Mutating a nanobody against an actinomycete carrier domain-containing protein

The target is a carrier domain-containing protein from Actinomycetes, possibly just one domain of it: MTSSTRQSAEELLDLLTTEFGATEGSTAETPFDMMEFDSLVLVEVAVELSRRFGTEVPHEEVQEAGNVTGTVELLKSKGVAV

The starting nanobody, numbered sequentially along the chain, is: QVQLVESGGGLVQVGGSLRLSCVVSGSFFSFYIVGWYRQAPGKRREMVADITGNGITNYAGSVKGRFTISRDNAKKTSYLQMNNVKPEDTGVYYCRLEGRTDYWGQGTQVTVSS

The two are predicted to dock like this:
């Protein structure tokens, strides 16, 4: 994991904890279901990421990414400067 | 806690330039749309400019071509470069992080003198 990816993953984890109710003690590697995220929360996360970056982030791809670190890599693959 | 602190305000002559900064702490800055707003006495707070996490910008018509918004995600900072300022640019300038709950700074005063 690159230095940039680690920083962005920490920021995304903070977002999920603060705005989406991720379980305290979660890390960037914690699977989303261990954060107590159901499919509706993942849809909401995907919608917000799409809006905040102006690019399509389908919830199926967030689910496949599996955790915060994977989601940062997904965003990078879409050209988001994270 | 998310905190936003604006700085760089002050007195500037008509036609002059000023650069405002908004430093954000305790947040996931890169994942937020950052906005700059201003409020003159007796007027509503109005949007000046905003910028997405990946740098897509939008400007109010009254400042387009004169103001430039930017961000440095590594420093958790947004800048508003104000060029060719006019008396109507006088007001308190606020930065905003747009989220499920909006976060606002306390504002910095800009006064354009002739």
């Amino acid at each position: 994991m690159t230095s940039s990816t680690r920083q962005s993953a920490e920021e995304l984890l903070d977002l999920l904890t603060t705005e989406f109710g991720a379980t305290e003690g979660s890390t960037a590697e914690t699977p989303f279901d261990m954060m107590e995220f159901d499919s509706l929360v993942l849809v909401e996360v995907a919608v917000e990421l799409s809006r905040r970056f102006g690019t399509e982030v389908p919830h199926e791809e967030v689910q496949e990414a599996g955790n915060v670190t994977g989601t940062v890599e997904l965003l990078k693959s879409k050209g988001v400067a994270v | 806690q998310v905190q936003l602190v604006e700085s760089g305000g002050g007195l500037v002559q008509v036609g002059g330039s000023l650069r405002l900064s908004c430093v954000v702490s305790g947040s996931f800055f890169s994942f937020y749309i950052v906005g700059w707003y201003r409020q003159a006495p007796g007027k509503r707070r109005e949007m000046v400019a905003d910028i997405t996490g990946n740098g897509i910008t939008n400007y109010a018509g009254s400042v387009k071509g004169r103001f430039t918004i930017s961000r440095d995600n590594a420093k958790k900072t947004s800048y508003l470069q104000m060029n060719n300022v006019k008396p109507e640019d006088t007001g308190v300038y606020y930065c905003r992080l747009e989220g499920r709950t909006d976060y606002w700074g306390q504002g910095t005063q800009v006064t354009v003198s002739s």

None of these binders has been made or tested, so all structures and binding effects are predictions.

The first variant combines G99L and R100W in CDR3. Gly99 grazes the target's Glu19 and Arg52, while Arg100 lies against target Glu19 and Phe20 and hydrogen bonds to the Glu19 backbone. The prediction places the pair far below the parent, here the starting design. No reliable binding mode emerges. Crowding at 99 or losing a positive charge beside an acidic patch could each be responsible.

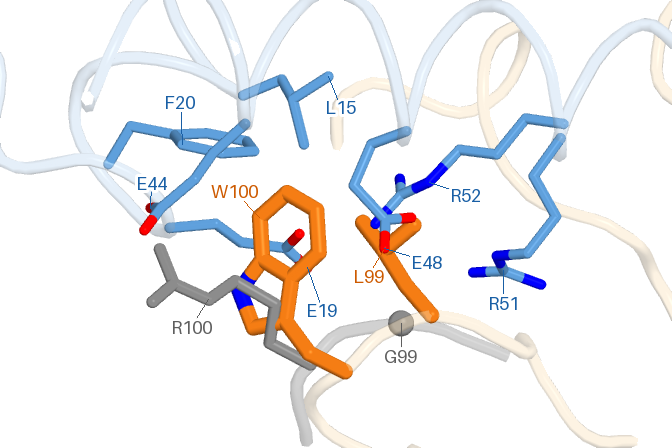
G99L and R100W laid onto the parent's pose near target Glu19, Phe20 and Arg52, with old side chains gray, new ones orange and target residues blue. Throughout, dashed lines are the polar contacts of just the one model drawn; a bond that most other predictions lack is treated as absent in the text.

G53I changes a CDR2 glycine whose backbone hydrogen bonds to the backbone of target Arg52. With this mutation, the nanobody is expected to bind less strongly. Its placement becomes uncertain, perhaps because a branched side chain suits this close backbone approach poorly.

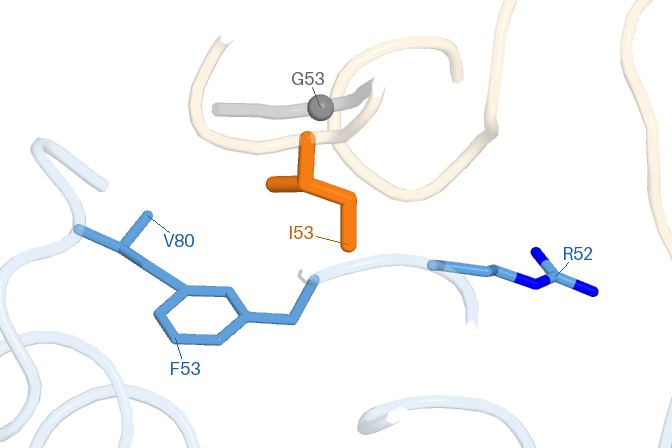
G53I with target Arg52, Phe53 and Val80.

Next come Y32I and Y103R. Tyr32, in CDR1, touches target Leu15 and hydrogen bonds to Glu19, while CDR3's Tyr103 skims target Thr18 and Glu19. The predicted interface becomes neither stronger nor weaker, so the parent stays. Ile32 only brushes target Arg52, Arg103 finds no lasting partner, and binder Phe31 loses target Leu75. Neither tyrosine seems essential.

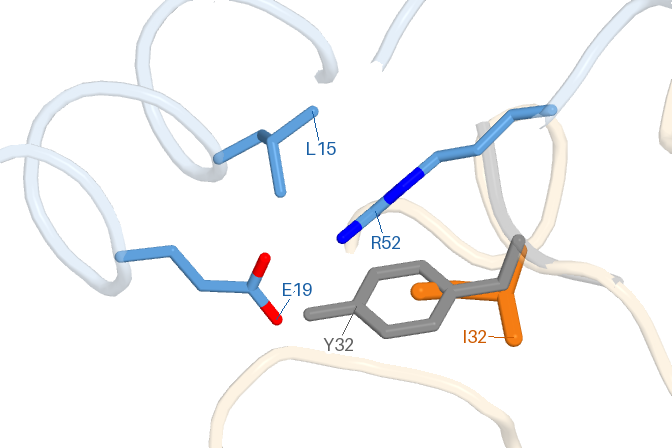
Y32I with target Leu15, Glu19 and Arg52.

F28G and F29A remove two CDR1 rings. Phe28 rests on the target's Glu11, Asp14 and Thr18, whereas Phe29 hardly reaches Glu11. The complex is predicted to form less readily, and it has no dependable pose. Losing Phe28's cover of that helix is a plausible cause, though the loop may also become too flexible.

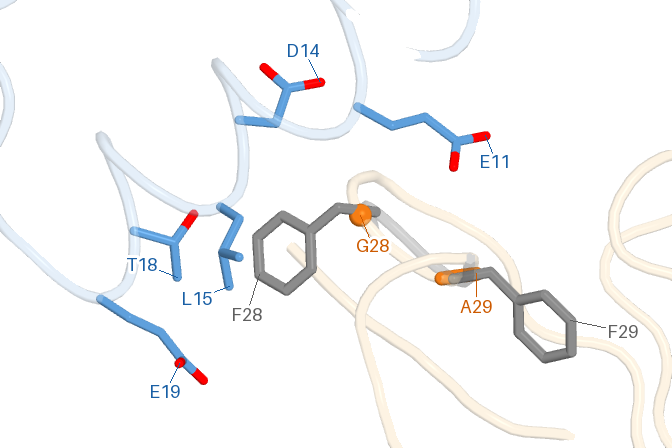
F28G and F29A with target Glu11, Asp14 and Thr18.

Y32F removes just the hydroxyl from the ring that contacts target Leu15 and hydrogen bonds to Glu19. The calculation puts it above the parent, and it becomes the new parent. Phe32 still touches both residues. A hydrogen bond to an exposed carboxylate competes with water, so it may have been worth little, although the contacts do not really explain the gain.

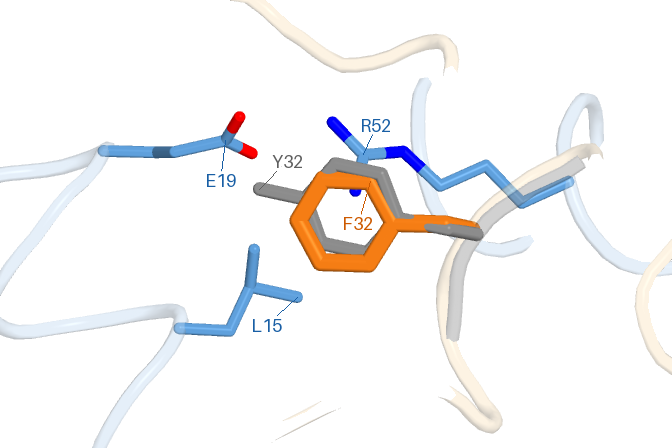
Y32F with target Leu15, Glu19 and Arg52.

S27G is paired with E98K. In this parent, CDR1's Ser27 hydrogen bonds to target Asp14, and CDR3's Glu98 sits loosely by target Arg51 and Arg52. So mutated, the nanobody is predicted to bind less strongly. Gly27 keeps only faint contact, Lys98 has no steady partner, and binder Phe32 leaves target Leu15, though binder Phe28 gains Glu19. The lost hydrogen bond and a positive charge facing two arginines are both suspects.

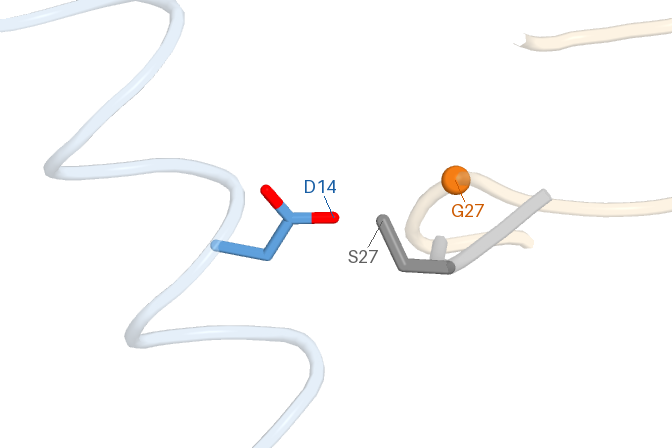
S27G with target Asp14.

G99N, on its own, adds a polar side chain where the binder's glycine just reaches target Glu19 and Arg52. The modelled interface becomes much weaker, with no trustworthy pose. Since leucine here was also part of a large drop, the loop probably needs glycine's small size or backbone freedom.

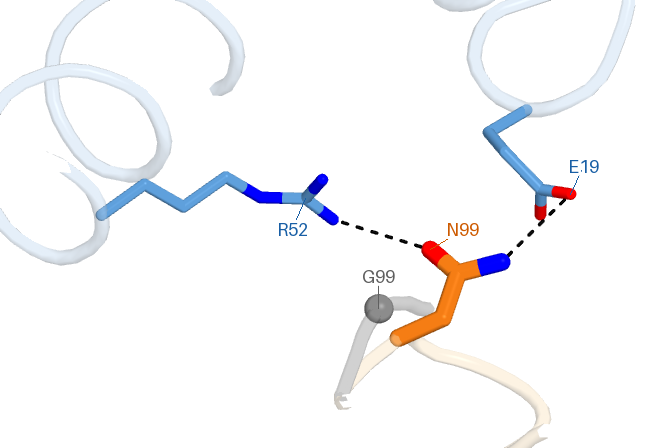
G99N with target Glu19 and Arg52.

S30V and F31W change the middle of CDR1. Ser30 hydrogen bonds to target Glu11. Phe31 sits among target Glu11, Leu12, Leu15, Leu49, Phe53 and Leu75, with a backbone hydrogen bond to Arg52. The complex is predicted to form far more readily, and both mutations are carried forward.

Trp31 keeps those contacts, adds target Ser8 and Val82, and hydrogen bonds to Glu11. Val30 also meets Val82, and binder Thr52 gains target Arg52. The indole probably fills the hydrophobic pocket better while replacing serine's bond to Glu11, though valine may share the credit. The gain comes despite binder Ser27 losing its bond to Asp14, Phe28 leaving Thr18 and Phe32 leaving Leu15.

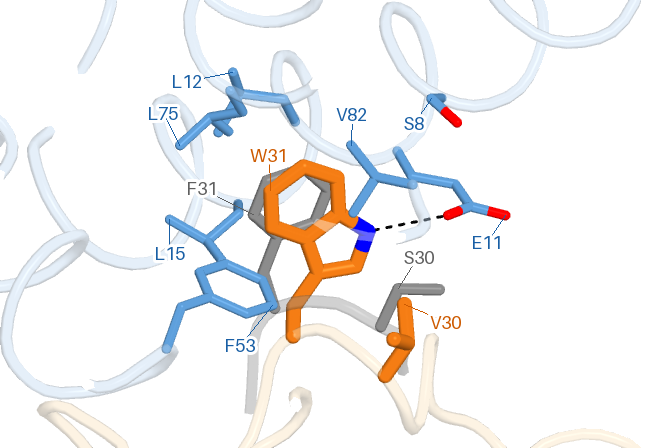
S30V and F31W with target Ser8, Glu11, Leu12, Leu15, Phe53, Leu75 and Val82.

V30L and F32A alter the tryptophan's neighbors. Val30 leans on target Val82, and Phe32 now only skirts target Glu19 and Arg52. This variant comes out far below the parent in the prediction and cannot be placed with confidence. Leucine may fit badly, or the ring at 32 may support the loop more than its light contacts suggest.

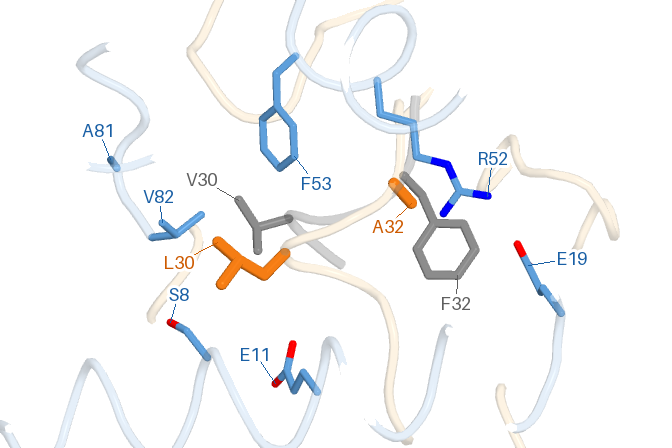
V30L and F32A with target Glu19, Arg52 and Val82.

In CDR2, N54P and I56T replace an asparagine lying against target Phe53 and an isoleucine against target Gly54. With both, the nanobody is expected to bind much less strongly. Pro54 touches target Arg52 and Phe53, Thr56 loses steady contact, and the pose shifts. Binder Phe28 moves from Asp14 to the pocket residues Leu12, Phe53 and Leu75, while Trp31 loses Ser8 and its bond to Glu11. A change in CDR2's shape apparently unsettles CDR1 too.

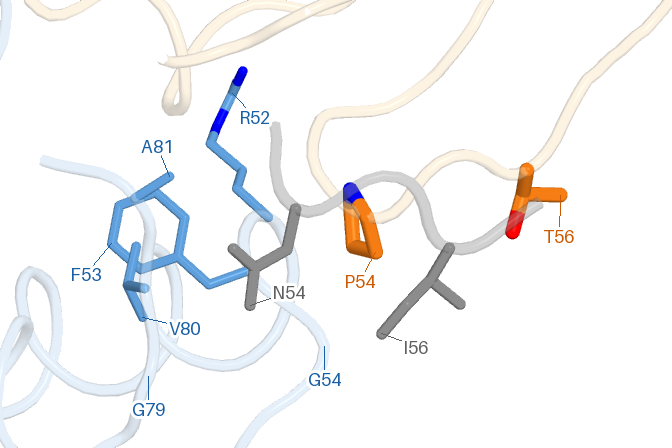
N54P and I56T with target Arg52, Phe53 and Gly54.

F28Y comes with D102S. Phe28 covers target Glu11 and Asp14, while CDR3's Asp102 has no consistent target contact. The predicted interface becomes stronger, making this the new parent. Tyr28 keeps both contacts, adds target Leu15 and hydrogen bonds to Asp14. Ser102 remains unengaged, but binder Arg100 gains target Glu48. The hydroxyl looks useful, though removing a negative charge near an acidic target could also help.

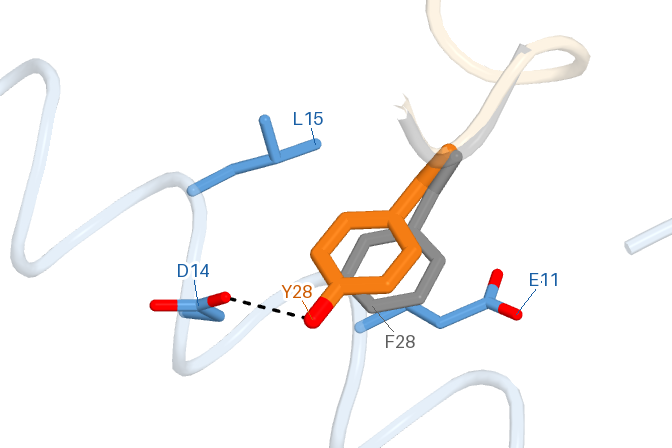
F28Y with target Glu11, Asp14 and Leu15.

W31Y and G53W swap out the pocket-filling tryptophan and the glycine that pairs with the backbone of target Arg52. The complex is predicted to form far less readily, and no convincing arrangement is found. Tyrosine may bury a hydroxyl among nonpolar residues, while tryptophan at 53 may strain the backbone approach.

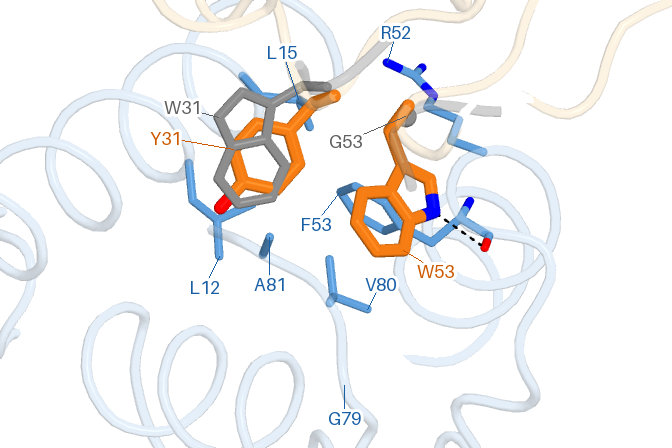
W31Y and G53W with target Leu12, Leu15, Arg52 and Phe53.

F32H and I33L are both in CDR1. In the current parent, Phe32 touches target Leu15, and Ile33 lies along target Arg51 and Arg52. The prediction ranks the pair below the parent. His32 makes only glancing contacts, Leu33 scarcely reaches Arg51, and binder Arg100 loses target Glu48. A more polar ring and a differently branched side chain both seem to fit more loosely.

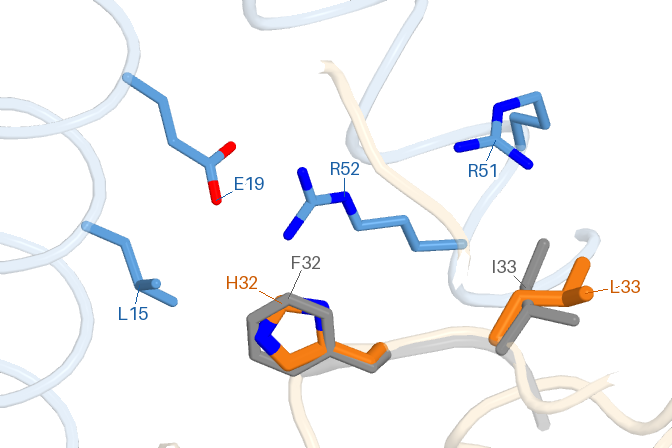
F32H and I33L with target Leu15, Glu19, Arg51 and Arg52.

Y28N and E98Y replace the tyrosine spanning target Glu11, Asp14 and Leu15 and the glutamate that now forms a salt bridge with target Arg51. This nanobody is expected to bind less strongly. Asn28 retains only Glu11, Tyr98 just brushes Arg51 and Arg52, and binder Arg100 again loses Glu48. Asparagine is probably too short to stand in for the ring, and tyrosine cannot supply the missing charge.

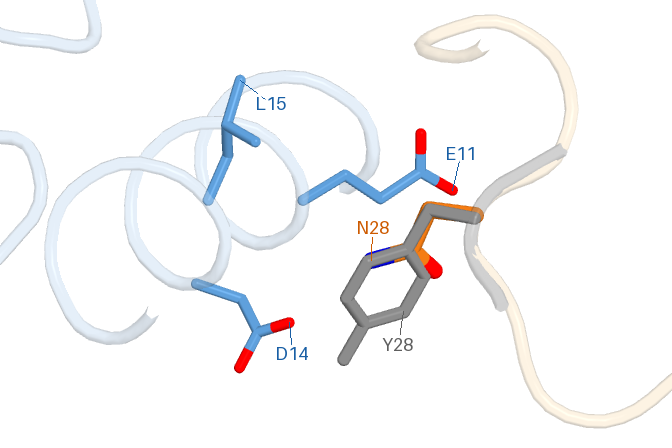
Y28N with target Glu11, Asp14 and Leu15.

W31F returns the pocket residue to phenylalanine, alongside R100P. In this parent, Arg100 bonds to the backbone of target Glu19, touches Phe20 and Glu48, and forms a salt bridge with Glu44. The modelled interface becomes far weaker, with no settled pose. Both anchors probably suffer, since the ring shrinks and proline removes the charge while restricting CDR3.

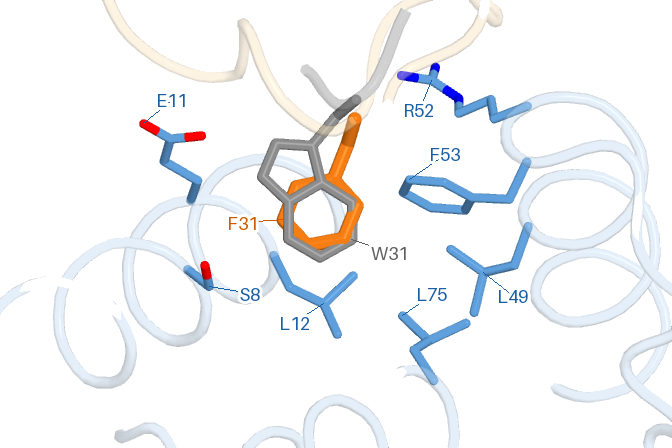
W31F with target Glu11, Leu12, Leu49, Phe53 and Leu75.

G53Y changes only the glycine bonded to the backbone of target Arg52. The complex is predicted to form less readily. Yet Tyr53 keeps that bond, touches target Phe53 and Val80, and hydrogen bonds to the Ala81 backbone. Other contacts rearrange, with binder Thr52 losing target Arg52 and Phe53, and Tyr28 losing Glu11, against a few gains elsewhere. Added bulk here seems to disturb the surrounding fit, which agrees with the isoleucine and tryptophan variants.

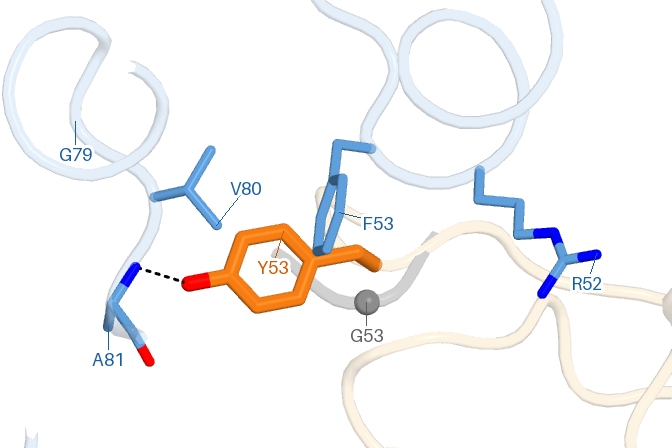
G53Y with target Arg52, Phe53, Val80 and Ala81.

F32Y restores the hydroxyl to the binder ring touching target Leu15. The calculation puts it level with the parent, which is retained. Tyr32 trades the Leu15 contact for a hydrogen bond to target Glu19, apparently an even exchange. Phenylalanine's earlier advantage therefore seems to depend on the surrounding residues.

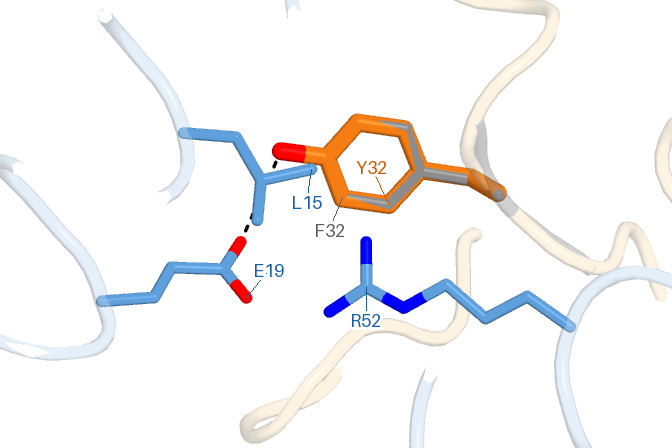
F32Y with target Leu15, Glu19 and Arg52.

W31F and F32H change the pocket tryptophan and the neighboring ring that touches target Leu15. With these mutations, the nanobody is predicted to bind much less strongly and has no well-defined pose. The drop exceeds that of the earlier His32 variant, which points toward the lost tryptophan without isolating it.

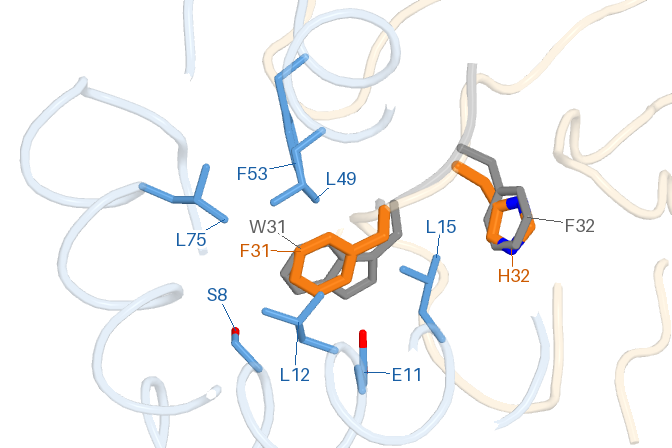
W31F and F32H with target Leu12, Leu15, Leu49, Phe53 and Leu75.

W31F with R100F puts phenylalanine both in the pocket and in place of the arginine that contacts target Glu19, Phe20, Glu44 and Glu48. The predicted interface becomes far weaker, and the placement is again unreliable. A ring at 100 could in principle meet Phe20, but it offers no countercharge to the glutamates. Either mutation, or both, may account for the loss.

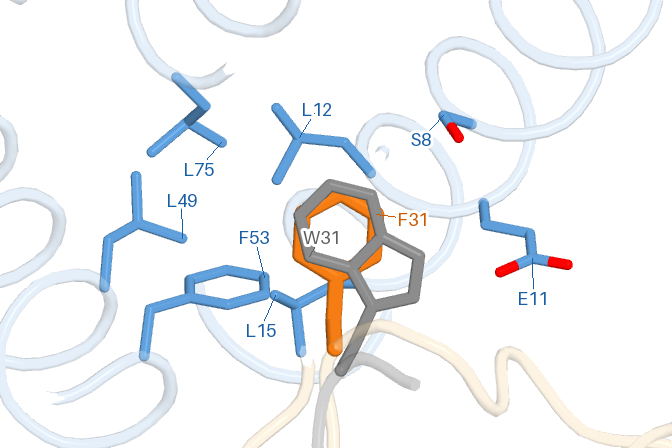
W31F with target Ser8, Glu11, Leu12, Leu15, Phe53 and Leu75.

The best design carries F28Y, S30V, F31W, Y32F and D102S, and has a confidently modelled interface that is predicted to be far better than the starting one: QVQLVESGGGLVQVGGSLRLSCVVSGSYFVWFIVGWYRQAPGKRREMVADITGNGITNYAGSVKGRFTISRDNAKKTSYLQMNNVKPEDTGVYYCRLEGRTSYWGQGTQVTVSS

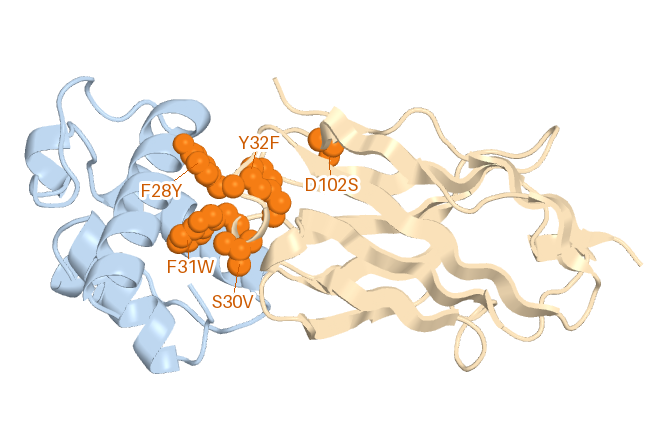
The final complex, with the target pale blue, the binder pale orange and side chains that differ from the start as orange spheres.

For this target, the predictions favor a large aromatic residue in the pocket formed by Leu12, Leu15, Leu49, Phe53 and Leu75. Tryptophan at binder position 31 fits best and also hydrogen bonds to target Glu11. Every variant replacing it falls sharply, although each carries a second mutation. Around it, the favored binder residues are Tyr28 reaching target Asp14, Val30 against target Val82, a phenylalanine or tyrosine at 32, and Ile33 along target Arg51 and Arg52.

The predictions also favor matched charges in CDR3, with Arg100 facing the target's Glu19, Glu44 and Glu48, and Glu98 facing its Arg51, again on evidence from paired mutations. CDR2 does best with Asn54 and Ile56 left in place. The clearest things to avoid are larger residues at the binder's Gly53 and Gly99, where every single mutation tried lowers predicted binding, even one that adds new contacts.